Design review of a nanobody against a DUF1971 domain-containing protein

The nanobody covers a patch of strands, loops and a short helical segment on a DUF1971 domain-containing protein from Pseudomonadota, where hydrophobic side chains lie among charged ones. All structures and binding effects here are computed, and none has been tested experimentally.

Target sequence: MTAPYKSTPQFTENSLPDALRNAHNTKEGVWGLLVVEEGTVRLVFHDPARTIHVRPDQPAVIPPQAIHHVEIDGPMRMHVEFYQSEPSPPVA

Starting nanobody: EVQLVESGGGLVQPGGSLRLSCAASGFNFDDHFISWVRQAPGKGLEWVATIFGDDIIIDYVDSVKGRFTISRDNAKKSLYLQMNSLRAEDTAVYYCAKDITSGNKRFYRGQGTLVTVSS

Here is the predicted structure of the unmutated complex.
Amino acid sequence: MTAPYKSTPQFTENSLPDALRNAHNTKEGVWGLLVVEEGTVRLVFHDPARTIHVRPDQPAVIPPQAIHHVEIDGPMRMHVEFYQSEPSPPVA
Amino acid sequence: EVQLVESGGGLVQPGGSLRLSCAASGFNFDDHFISWVRQAPGKGLEWVATIFGDDIIIDYVDSVKGRFTISRDNAKKSLYLQMNSLRAEDTAVYYCAKDITSGNKRFYRGQGTLVTVSS
């Protein structure tokens, strides 16, 4: 797996930006990887509608242009990584 | 220490254009969501636009889509808002803001720059 070309800082339940909590998408060609370090979050895709509970050791792939948002489900730490090709996160 | 300084406001006629600037310091500009918000006379703060990275994530409030363009220059640590087709309802003090979050009701912003759209 290649390294991400861009990453956010780490966020907690108190610091997750509103931009990630509301419907948004990445530009064409840019993949996201939601990485949870502690706790859990919900990754909610809008079309087709589905919810992924993201836990440590289970990073979630966000395809380019997919409209989604993040919901907080208690105390957590997370960050987002960005790739120019589909990431293949390691399996424990 | 986080500092954000807005500039470029002024008086403009309806249909006119302005370009706002925001100079940032005291944080890693490249790694944060940076936004424009505005406050019309006698009103609360309204979110206008947000950008992350060069253009990885860009979003606008519906009322400005197609008229306003947010951009950034990471080398200059600067945020911009190109405002075209200005309307009277765009009259406000415009602020740039770092990492707006509703879970923490405080966020960093500058002192603002006044945009007046009037005949």

Initially, CDR1 places D30 and D31 at target K6, and F33 against target P17, A19 and L20. In CDR2, F52 and I56 cover the strands around target K6 and F82, I57 lies against target H24 and T26, and D55 pairs with target K27. CDR3 hydrogen-bonds to target L16 and D18.

1. Should I56V and D59L be adopted, the target is predicted to be held far more weakly. The shorter valine keeps target F82 but loses Y5 and K6, and binder D55 loses its salt bridge. New packing of L59 against target A19 and H24 apparently cannot compensate. The starting design remains the current lead.

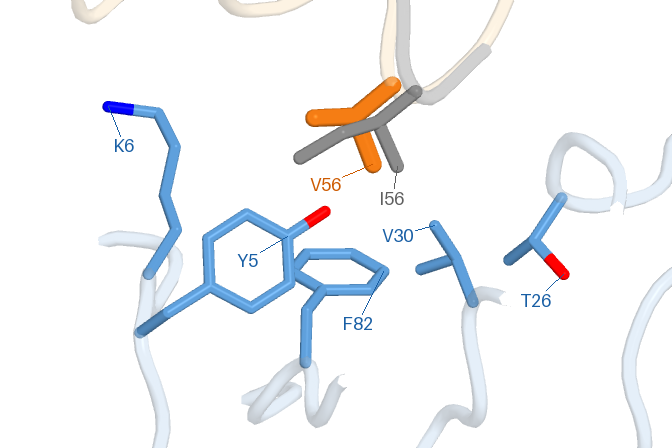
I56V near target Y5, K6 and F82, with the old side chain gray, the new one orange and target residues blue. Only one of the repeated predictions is pictured each time, with dashes for its possible hydrogen bonds; the text follows the consensus of the predictions, so the two can differ.

2. The variant with D31L and I56L behaves in the model as a severely compromised binder and is dropped. No reliable pose emerges. Leucine cannot reproduce the salt bridge from D31 to target K6, and its different branching may fit position 56 poorly, but both explanations are inferences.

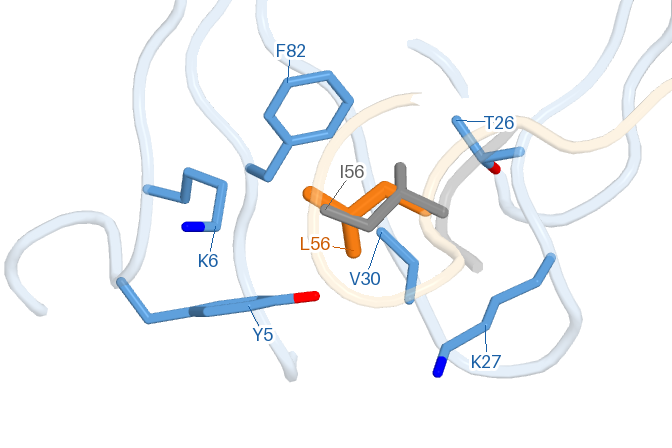
I56L beside target Y5, K6, K27 and F82.

3. Following F33W, F52Y, D55Q and G103N, the nanobody is expected to bind far less tightly, so the lead stands. Both enlarged rings keep their partners, and N103 reaches target E13 and N14. Neutral Q55 gives up the salt bridge to target K27, a plausible cost that cannot be separated from the other changes.

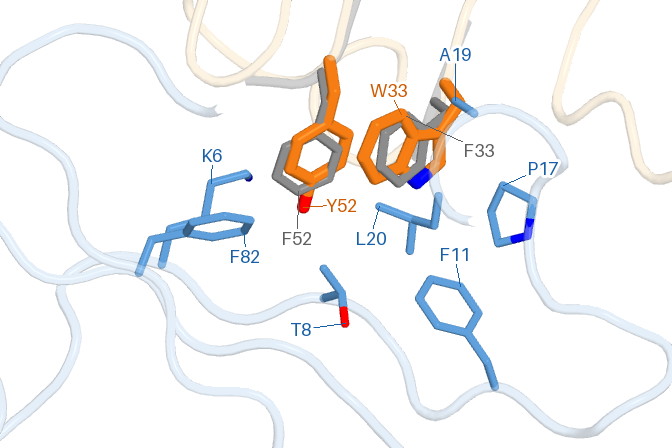
F33W and F52Y among target K6, T8, P17, A19, L20 and F82.

4. With T101I and N104I in CDR3, the target is predicted to be held about equally tightly. Position 101 trades a hydrogen bond to the target's L16 backbone for packing against S15. I104 only grazes target D18, to which binder S102 loses one hydrogen bond. Gains and losses may cancel, and the pair is not adopted.

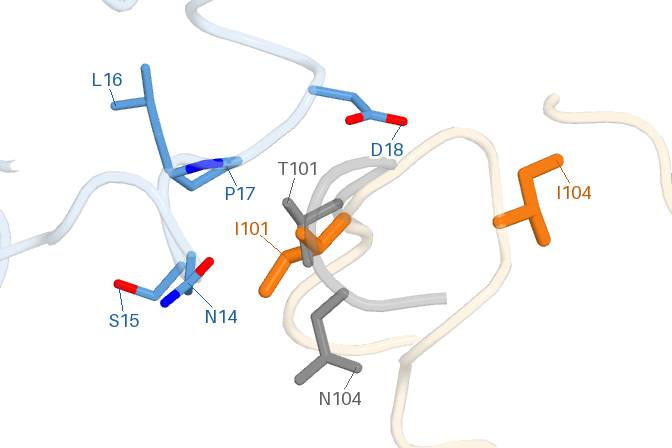
T101I and N104I along target N14 to D18.

5. The variant with T101I and S102R is modeled as an improved binder and becomes the current lead. I101 again rests against target S15. Where serine hydrogen-bonded to target D18, the longer arginine forms a salt bridge and reaches target R21 and N22. These contacts may outweigh its closeness to the positive charge of R21.

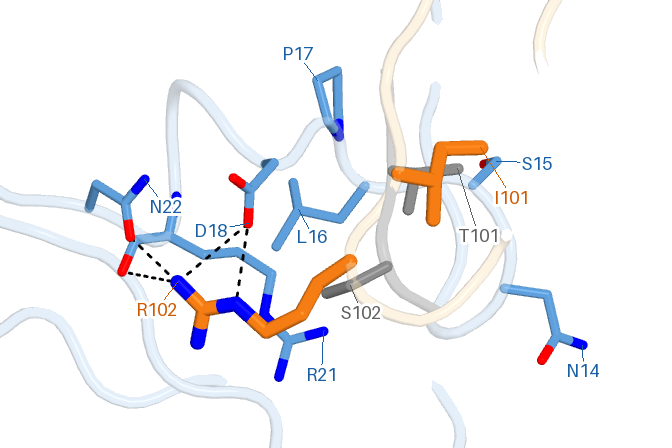
S102R and T101I near target S15, D18, R21 and N22.

6. After F52W and I57T, predicted binding is far weaker, and both are discarded. In the lead, these CDR2 residues share target F82. The variant cannot be placed with confidence, so crowding by tryptophan and lost hydrophobic cover from threonine remain conjectures.

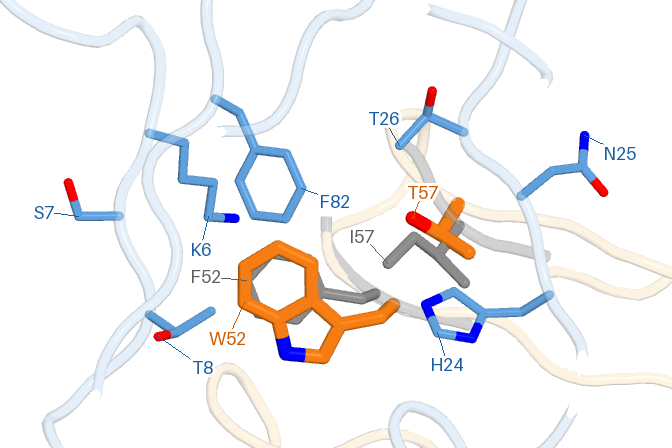
F52W and I57T near target K6, T8, H24 and F82.

7. Should D30Q, I56Y, I57T and R102K be adopted, the computed hold on the target is far weaker. The model settles on no dependable arrangement. Replacing both CDR2 isoleucines could disrupt packing around target F82, although contacts with target K6 and D18 are also at stake. The lead is unchanged.

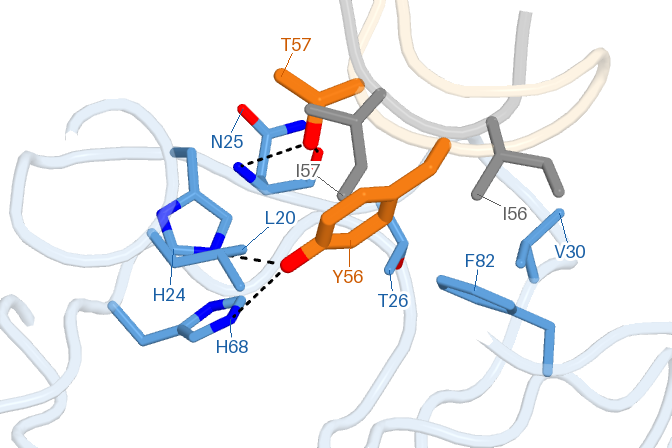
I56Y and I57T near target H24, T26, V30 and F82.

8. The variant with I100Y and R102S is predicted to be an improved binder and takes over as the current lead. Y100 keeps the backbone hydrogen bond to target D18, while S102 restores its two original bonds there. Elsewhere, binder F33 gains target T8 and F11, and binder I57 regains target T26. Better overall seating may explain why the arginine's contacts can be spared.

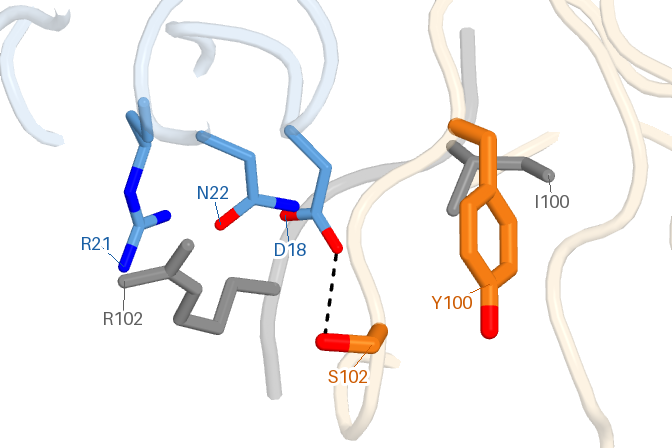
R102S and I100Y beside target D18, R21 and N22.

9. Following H32M, I57Y, Y100K and S102R, the nanobody is expected to bind far less tightly, and none is kept. M32 gains target P9, but Y57 leaves target T26 and F82 for A19, and binder D55 loses its salt bridge. K100 has no stable partner, and R102 now scarcely reaches target D18. Positive charge near that aspartate evidently does not ensure pairing.

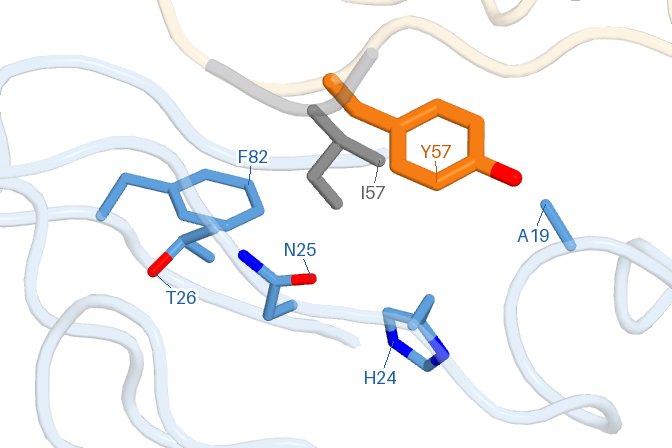
I57Y among target A19, H24, T26 and F82.

10. With D30I and I56V, the target is predicted to be held far more weakly, so the lead stays. Position 30 loses its hydrogen bond to target K6, and position 56 its packing there. As in step 1, valine coincides with binder D55 parting from target K27. That casts suspicion on the shorter side chain, though neither step isolates it.

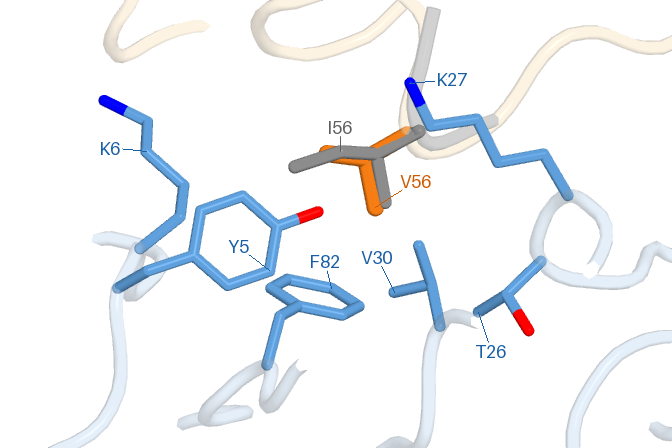
I56V beside target Y5, K6, K27 and F82.

11. The variant with I101N and G103D behaves in the model as roughly equivalent to the current lead and is not adopted. N101 exchanges packing against target S15 and L16 for hydrogen bonds to L16 and R21, and D103 forms a salt bridge with target R21. The cost of stripping water from these polar groups may offset the new bonds.

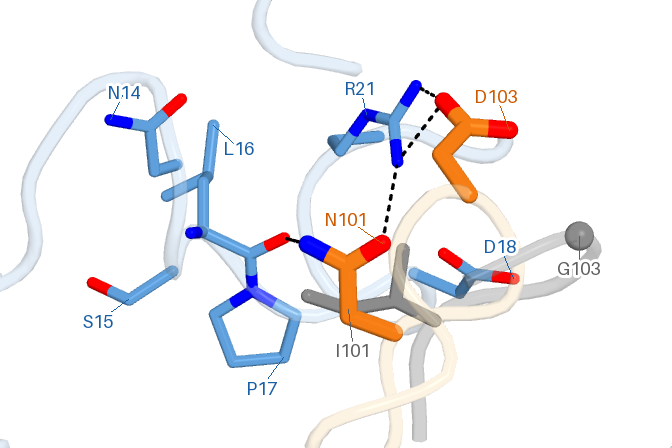
I101N and G103D near target S15, L16, D18 and R21.

12. After D31S, F33H, Y100H and R106Y, computed binding is far weaker, and the set is rejected. S31 loses the salt bridge to target K6, and H100 the backbone bond to target D18. The more polar H33 only skims the patch around target L20 that phenylalanine covered. Position 106 has no lasting contact either way, making the other changes likelier causes.

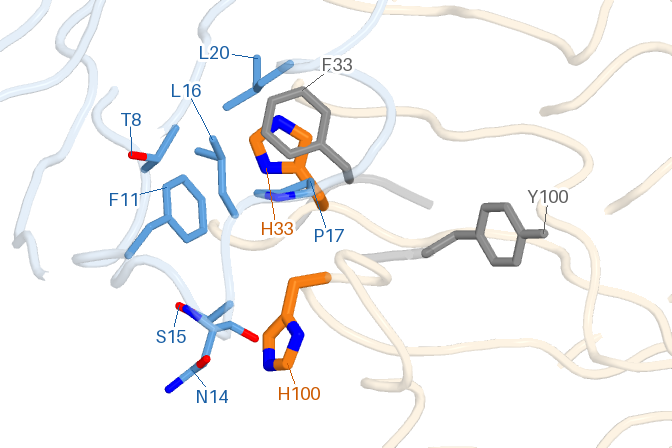
F33H and Y100H near target T8, F11, P17 and L20.

13. Should F33V and Y100M be adopted, a far weaker hold is expected, so neither goes forward. M100 preserves the backbone bond to target D18, whereas V33 meets only target P17, abandoning T8, F11, A19 and L20. Loss of the broad ring is the more plausible explanation.

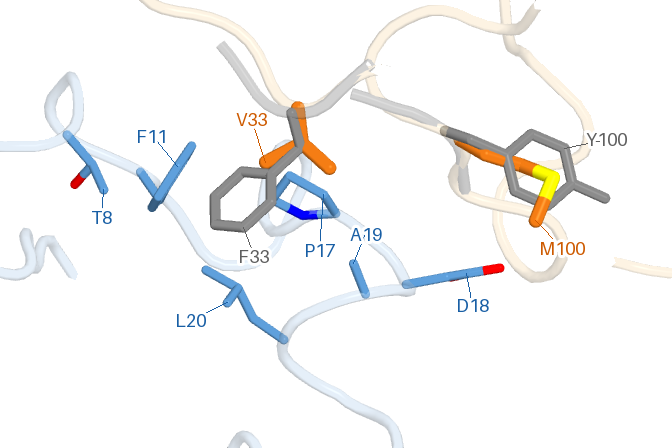
F33V and Y100M near target T8, F11, P17, D18 and L20.

14. The variant with N28D, D31N, G103D and K105P is modeled as an improved binder and becomes the current lead. N31 replaces the salt bridge to target K6 with a hydrogen bond. D103 pairs with target R21 despite the nearby negative charge of D18, while D28 and P105 make no consistent contact. Binder H32, I56 and N104 gain target P9, T26 and N14, respectively. G103D also appears in the neutral step 11, so it cannot simply take the credit.

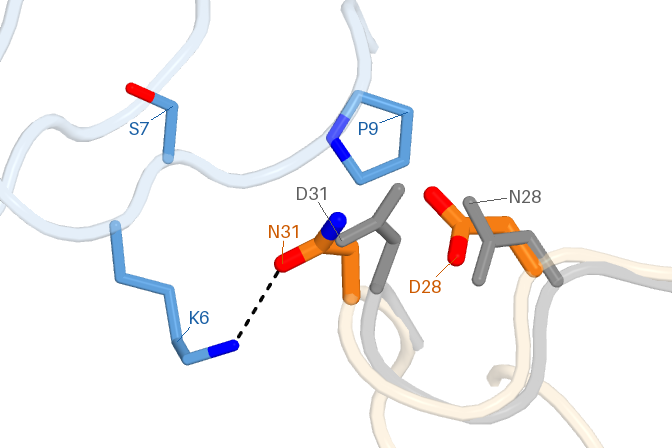
D31N and N28D with target K6, S7 and P9.

15. Following N31D and D99A, the nanobody is predicted to bind less tightly, and the lead is retained. D31 recovers its salt bridge to target K6, but the small A99 largely withdraws from target P17. Binder F33 also loses target T8, and binder D55 loses target K27. Together these losses may outweigh the restored charge pair.

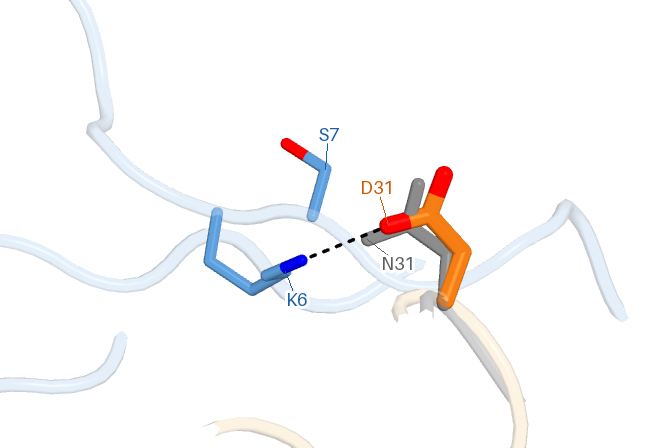
N31D beside target K6 and S7.

16. With F52T and Y100N, the target is expected to be held far more weakly, and both are set aside. In the lead, F52 covers target K6, T8 and F82, while Y100 leans against target D18. Small polar replacements probably leave these surfaces uncovered, but there is no trustworthy pose to confirm it.

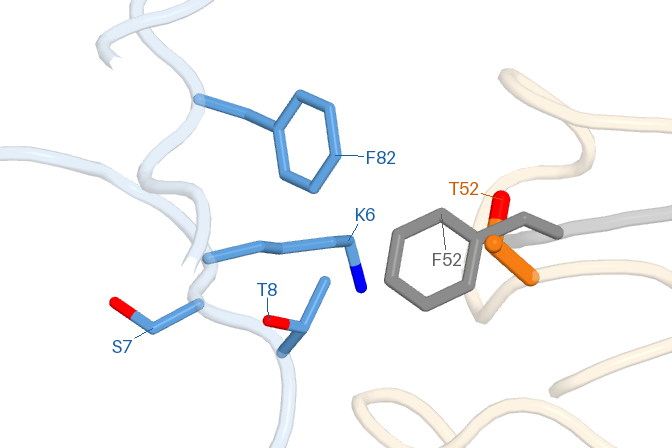
F52T near target K6, S7, T8 and F82.

The best design comes from step 14 and is predicted to bind far better than the start, with a confidently modeled interface. It carries N28D, D31N, I100Y, T101I, G103D and K105P.

Final nanobody: EVQLVESGGGLVQPGGSLRLSCAASGFDFDNHFISWVRQAPGKGLEWVATIFGDDIIIDYVDSVKGRFTISRDNAKKSLYLQMNSLRAEDTAVYYCAKDYISDNPRFYRGQGTLVTVSS

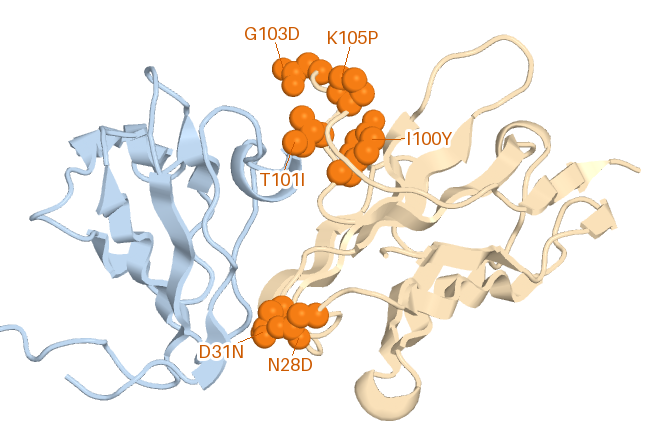
The final complex, with the target pale blue, the binder pale orange and side chains that differ from the start as orange spheres.

The predictions favor a hydrophobic core of binder F33 over the target's F11 and helical segment, with binder F52, I56 and I57 around target F82. At the edges they favor an acidic residue at 55 for target K27, and hydrogen bonds from positions 30 and 31 to target K6, where a salt bridge appears optional. In CDR3, the preferred combination is Y100 and S102 at target D18, hydrophobic I101 at target S15 and L16, and acidic D103 facing target R21.

They disfavor resizing the core side chains, making them polar, or losing the pairing with target K27 or the backbone bond to target D18. Because every step combines changes, these preferences for individual positions are inferences, with positions 101 to 103 appearing the most open to further variation.